Antibody side chains against a DUF1858 domain-containing protein

The starting design is an antibody Fv modelled against a DUF1858 domain-containing protein from Bacillota.

Target sequence: MAKFTPQSLVEDILNNPEAVKVVESLVPGVSKNPMIKMVKKFTLEKLSSLPQANLPKEKLDRLLQELNDKVKD

Starting design: VH: QVQLVESGGGLVQPGGSLRLSCAASGFTFSSYAMSWVRQAPGKGLEWVSAIIRSGSSTYYADSVKGRFTISRDNSKNTLYLQMNSLRAEDTAVYYCARGLEDDDNFADMLVWGQGTLVTVSS VL: QSALTQPASVSGSPGQSITISCTGTSSDVGDALFVSWYQQHPGKAPKLMIYGVSDRPSGVSNRFSGSKSGNTASLTISGLQAGDEADYYCSSALVFPVQIVFGTGTKVEIK

Predicted structure:
């Protein structure tokens, strides 16, 4: 059972230091965005639907793979 | 008392430049994110620019991007706005504003100066 | 994104309650809006009245309350007083890219 899914919240990532490291390696600077709290309740799928977030489905799928491979339960 | 005081406004021709200053007192300046907000005569508020506590990241409204530069000198408790290539539509009262909390959030603007008028006219 | 949309004016009698709306132009942004509200009297700097949709800064009367439903945030002023006559602006942050947007402004009139 995957720990991270498209239904995972942005805040679930931000509250997990290992997950933050994975995100920073793939999308540098995103965790340090001073306004990121505005989308903390978005699912990753919802965030991916925003063109300005630069997280199209292919990139989201890669991010989820890396999160589930590298972040311990 | 917590206070922000803007200066450097005035009359300038289109294409000219001005540098605004915002002097801070009564709080630890380096602990807060800062913004510039402007208001054209008889019009609403328009966010112009913001800068995080360290000064290392800066943000701009699309209308001023490439023409204005925000900066801060934490040793002098002063925020700056360098305005180049000024246009008539830049005519406004310019306010500096401080964030609500001692973090990098500049969206909730608790402390405001009284503003300095910039007039861009031939 | 465009400015947040507010009515141009709202009026009420002393002692009444009024509500000012603030609507985002995009449903995706509207779902994420953390709205702040500012009061501005003529010739004065804006004053933060509400942040985080419904939180009040210290020193702001509890006659001012904020709420949000869907893509619309609201500021309610209860027990209207002459001193409430001012312009009111909502504000929110955009995240990608980082921008701050203000609403179109609402003039509150006491009649």

Numbering is sequential along each chain. In CDR-L3, light-chain A93, V95 and V98 gather around target M35, while light-chain F96 lies against target I36, L47, Q52 and A53. In CDR-L1, light-chain A32 and F34 meet target F42 and M38 respectively, and light-chain D31 forms a salt bridge with target K46. Heavy-chain Y59 in CDR-H2, with F106 and A107 in CDR-H3, covers the target loop at P34 and M35.

All structures and outcomes here come from computational prediction, not measurement. Each trial is compared with the parent sequence, meaning the best design so far.

1. Taken alone, the light-chain V98P variant may well bind more tightly than the parent sequence. Valine touches only target M35, whereas proline spans N33, P34 and M35, so its ring plausibly fits this loop better. Heavy-chain A107 also shifts from target M35 to M38. The swap is carried forward.

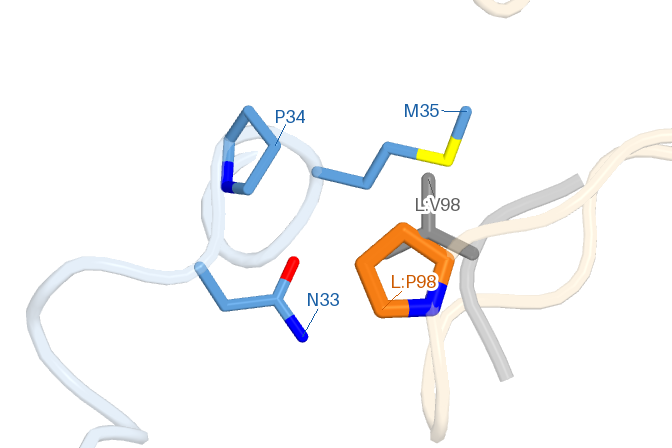
Light-chain V98P beside target N33, P34 and M35, with the old side chain gray, the new one orange and target residues blue. Only one of the repeated predictions is pictured each time, with dashes for its possible hydrogen bonds; only those that persist from model to model count as bonds in the text.

2. Let's talk about light-chain D31E. It leaves predicted binding about the same. The longer glutamate still touches target L50 but loses the salt bridge to K46, suggesting that this charge pair contributes little. The parent sequence stays.

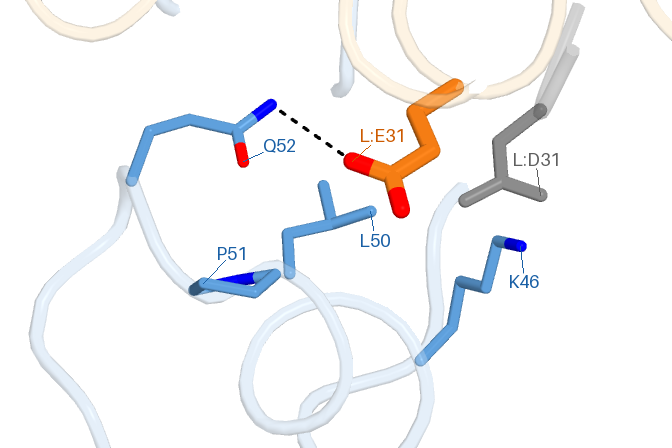
Light-chain D31E with target K46, L50, P51 and Q52.

3. It seems that heavy-chain F106Y, placed in the parent sequence, is unfavorable to predicted binding. Either ring rests on target P34 and M35, while heavy-chain A107 slips from target M38 back to M35. The added hydroxyl may suit this nonpolar patch poorly. Phenylalanine stays.

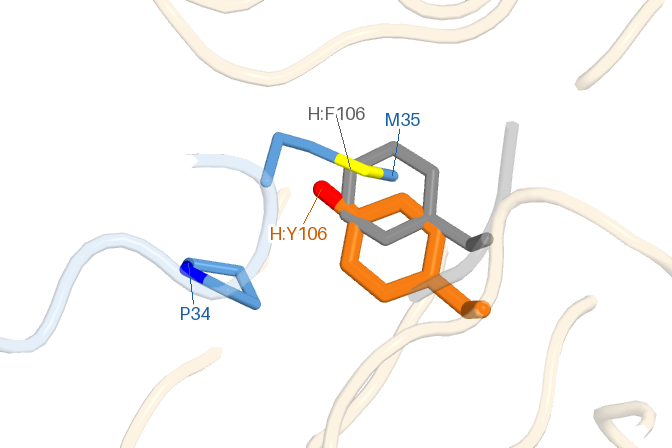
Heavy-chain F106Y with target P34 and M35.

4. For light-chain V95T, the computed verdict is an impaired binder. Threonine keeps the backbone hydrogen bond to target N33, adds one to the M35 backbone and reaches I36 and V39, but light-chain F96 loses target I36. Burying a hydroxyl may cost more than the new bond repays, and valine stays.

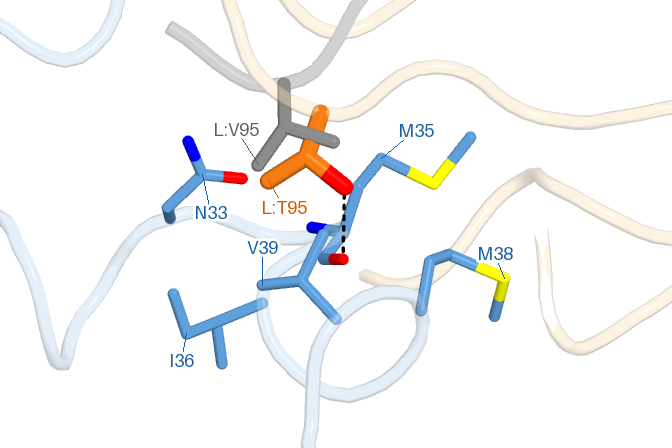
Light-chain V95T with target N33, M35, I36, M38 and V39.

5. On its own, the light-chain D31G variant is expected to bind about as tightly as the parent sequence. Glycine gives up the salt bridge to target K46 and only grazes L50, again suggesting that the acidic side chain is dispensable. The swap is not kept.

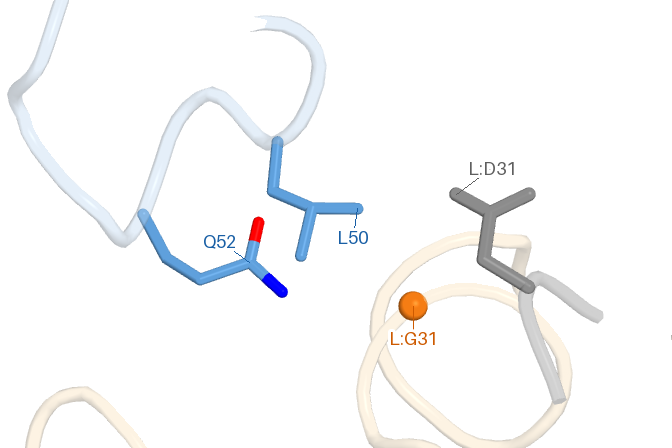
Light-chain D31G near target L50 and Q52, with the old binder laid onto the new pose.

6. Let's consider heavy-chain Y59W and F106L with light-chain D31Y. Together they hurt predicted binding. Both heavy-chain positions retain target P34, and the leucine retains M35, but the new tyrosine finds no lasting partner in place of K46 and L50. Light-chain A93 and P98 lose target M35 and P34 respectively. The fit around that loop may loosen, though no single swap can be blamed. None is kept.

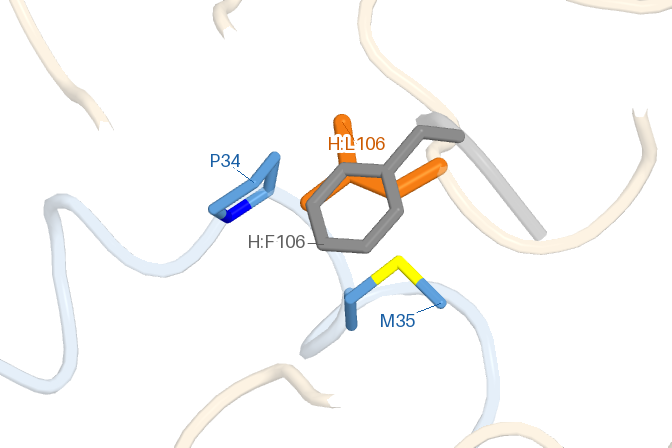
Heavy-chain F106L with target P34 and M35.

7. It seems that light-chain D31G, V95A and F96M together are strongly unfavorable to predicted binding. The variant cannot be placed reliably on the target. Since D31G alone is tolerated, suspicion falls on CDR-L3: alanine trims the side chain beside target M35, and methionine replaces the ring against I36, V39, L47, Q52 and A53. The parent sequence stays.

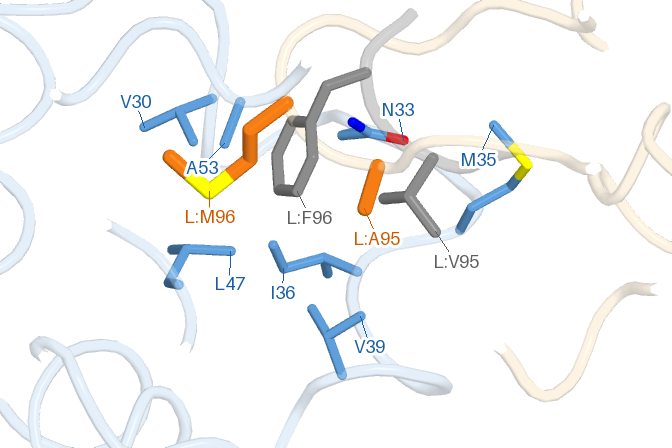
Light-chain F96M and V95A with target V30, N33, M35, I36, V39, L47 and A53.

8. For heavy-chain D104W, the computed verdict is a greatly impaired binder. This CDR-H3 aspartate only brushes target P34, whereas tryptophan lies against P34 and K37. The added contact does not explain the loss; perhaps the bulk strains the loop, or a negative charge is useful near the lysine. Aspartate stays.

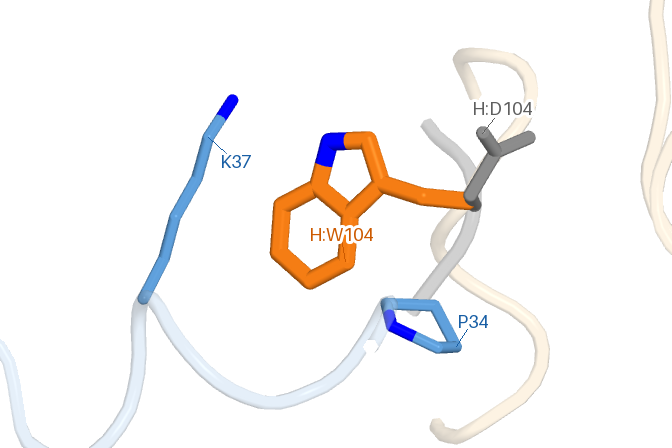
Heavy-chain D104W with target P34 and K37.

9. Taken together, light-chain F34Y, V95F and P98N may well weaken binding, by prediction. Tyrosine keeps target M38. Phenylalanine reaches target I36, V39 and L47 but forfeits the backbone hydrogen bond to N33, while asparagine bonds to N33 and lets go of P34. Light-chain F96 loses target I36, so the adjacent rings may compete for space, though the effects cannot be separated. All are dropped.

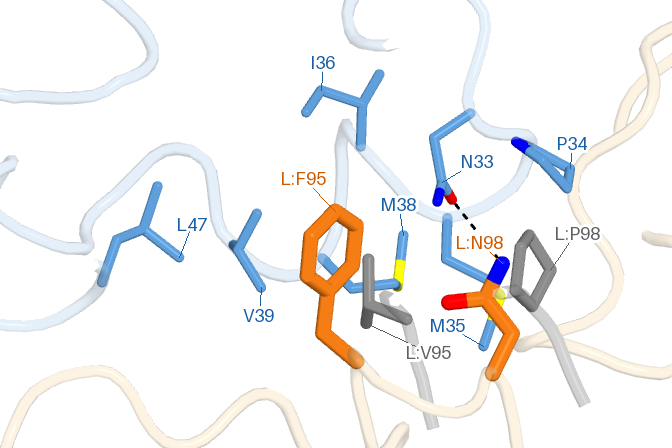
Light-chain V95F and P98N with target N33, P34, M35, I36, M38, V39 and L47.

10. Let's talk about light-chain F96L. It hurts predicted binding severely. Phenylalanine spans target I36, V39, L47, Q52 and A53, but with leucine no dependable binding arrangement emerges. Being hydrophobic is apparently not enough: this patch seems to need the reach and flat face of the ring. Phenylalanine stays.

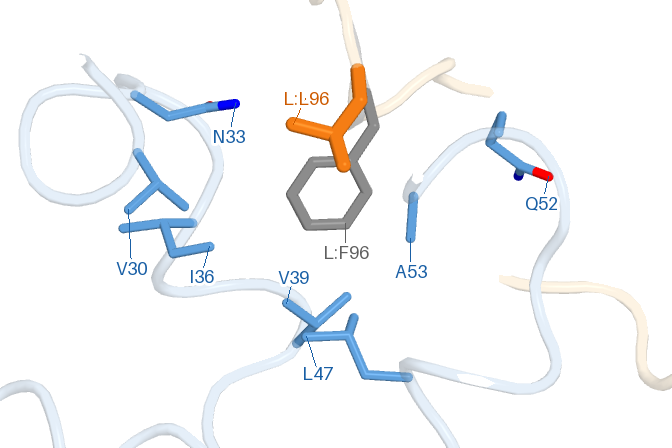
Light-chain F96L laid onto the earlier design's pose, with target V30, N33, I36, V39, L47, Q52 and A53.

11. It seems that light-chain S27N, F96L and P98F together are very unfavorable to predicted binding. In the parent sequence, the CDR-L1 serine merely skims target Q52, while the phenylalanine and proline cover the hydrophobic patch and the M35 loop. The variant's placement is too uncertain to read new contacts. F96L alone could account for the loss, so we learn little about its companions. None is kept.

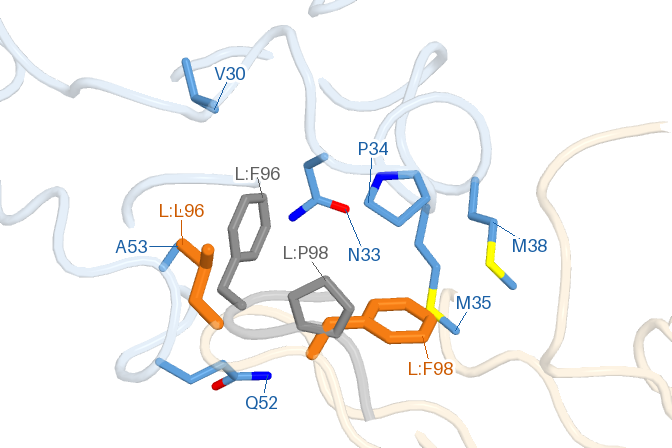
Light-chain F96L and P98F laid onto the earlier design's pose, with target V30, N33, P34, M35, M38, Q52 and A53.

12. For light-chain A93L, the predicted verdict is a weaker binder. Leucine touches target M35 and M38 just as alanine does, but heavy-chain F106 and light-chain P98 lose target P34, and heavy-chain A107 loses target M38. The larger side chain probably wedges its neighbors away from the target. Alanine stays.

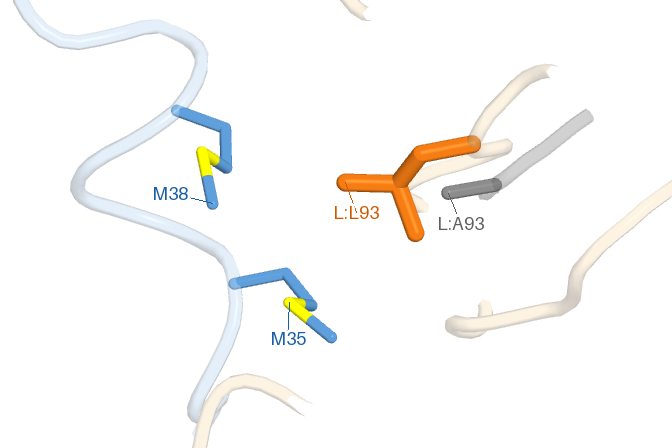
Light-chain A93L with target M35 and M38.

13. Taken alone, the light-chain P97K variant is predicted to bind more tightly than the parent sequence. Neither residue holds a consistent target contact, so direct interactions do not explain the gain. Light-chain F34 picks up target F42, while light-chain F96 and P98 lose target I36 and N33 respectively. Removing a proline may let CDR-L3 settle differently. The swap is carried forward.

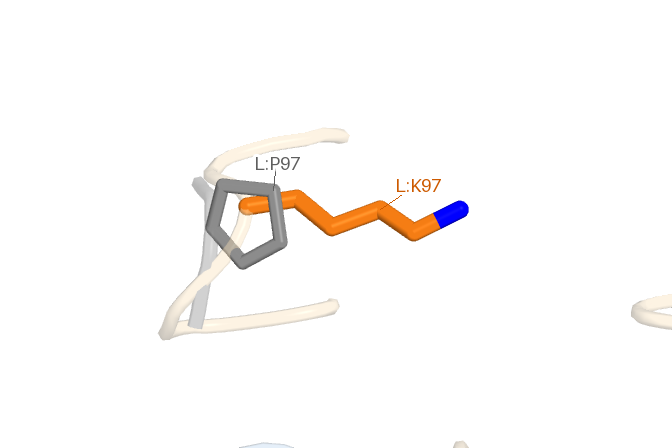
Light-chain P97K, with no target residue close enough to be drawn.

14. Let's consider light-chain D31E, P98L and Q99R. Together they help predicted binding. Glutamate here keeps the salt bridge to target K46, leucine covers N33 and P34 where proline covers P34 and M35, and arginine, like glutamine, hardly reaches M35. Light-chain F96 regains target I36 and adds a backbone hydrogen bond to Q52. Light-chain L33 gains target F42, although light-chain I100 loses target M35. Better seating of the light-chain loops may explain the gain, but no swap earns individual credit. All three are carried forward.

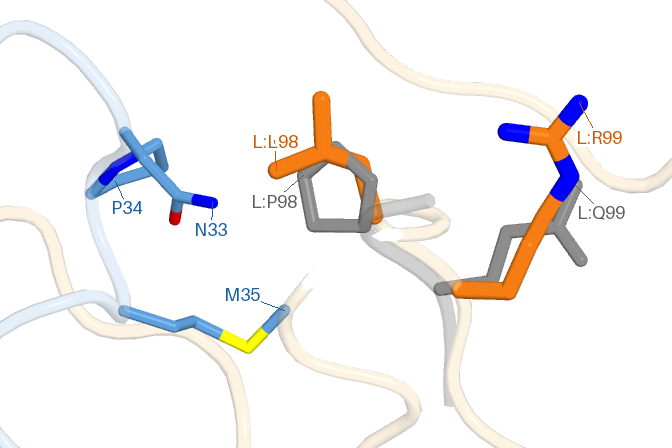
Light-chain P98L and Q99R with target N33, P34 and M35.

15. It seems that light-chain F96I, placed in the parent sequence, is strongly unfavorable to predicted binding. Isoleucine still touches target Q52 and A53 but loses I36, L47 and the backbone hydrogen bond to Q52. Heavy-chain N105 also loses target M38. The shorter, branched side chain apparently cannot fill the ring's place, so phenylalanine stays.

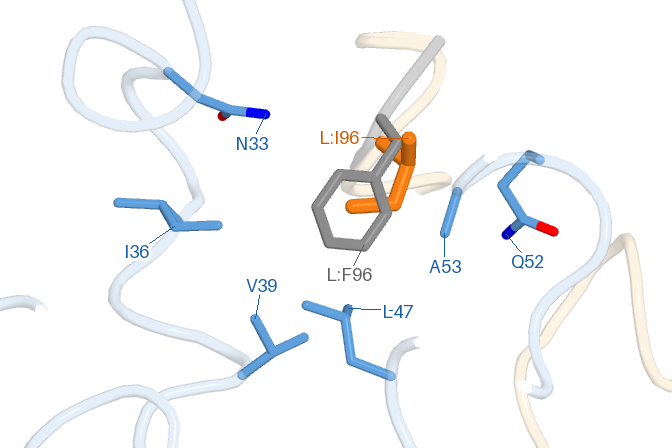
Light-chain F96I with target N33, I36, V39, L47, Q52 and A53.

The best design overall comes from trial 14 and is predicted to bind far better than the start, with a confidently modelled interface. Its net swaps are light-chain D31E, P97K, V98L (by way of proline) and Q99R.

Final design: VH: QVQLVESGGGLVQPGGSLRLSCAASGFTFSSYAMSWVRQAPGKGLEWVSAIIRSGSSTYYADSVKGRFTISRDNSKNTLYLQMNSLRAEDTAVYYCARGLEDDDNFADMLVWGQGTLVTVSS VL: QSALTQPASVSGSPGQSITISCTGTSSDVGEALFVSWYQQHPGKAPKLMIYGVSDRPSGVSNRFSGSKSGNTASLTISGLQAGDEADYYCSSALVFKLRIVFGTGTKVEIK

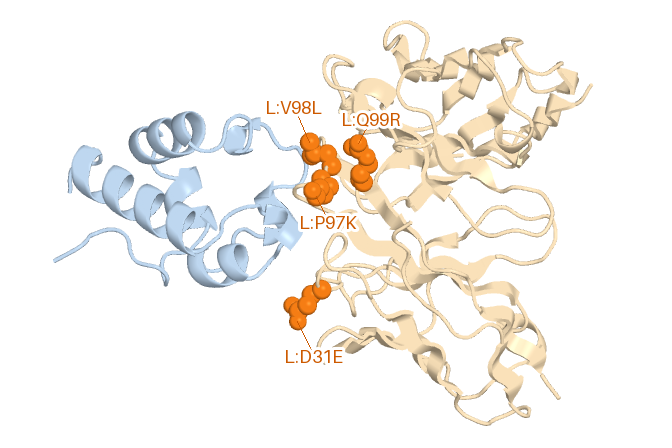
The whole final complex, with the target pale blue, the binder pale orange and side chains that differ from the start as orange spheres.

Against this target, the predictions chiefly favor phenylalanine at light-chain 96, reaching target I36 and L47 beside Q52 and A53. Around target M35 and M38, they favor compact nonpolar residues: alanine at light-chain 93 and valine at 95, whose backbone hydrogen bonds involve target N33 and Q52. Target P34 is covered by heavy-chain I52, Y59 and F106 and by light-chain 98, where proline suits, as does leucine alongside its companion swaps. Lysine is preferred to proline at light-chain 97.

In the final model, heavy-chain D103 and light-chain E31 form salt bridges with target K37 and K46 respectively, though the K46 pairing appears dispensable in earlier trials. The predictions disfavor replacing the ring at light-chain 96, adding a hydroxyl at light-chain 95 or heavy-chain 106, and adding bulk at light-chain 93 or heavy-chain 104, even when the swap creates new contacts.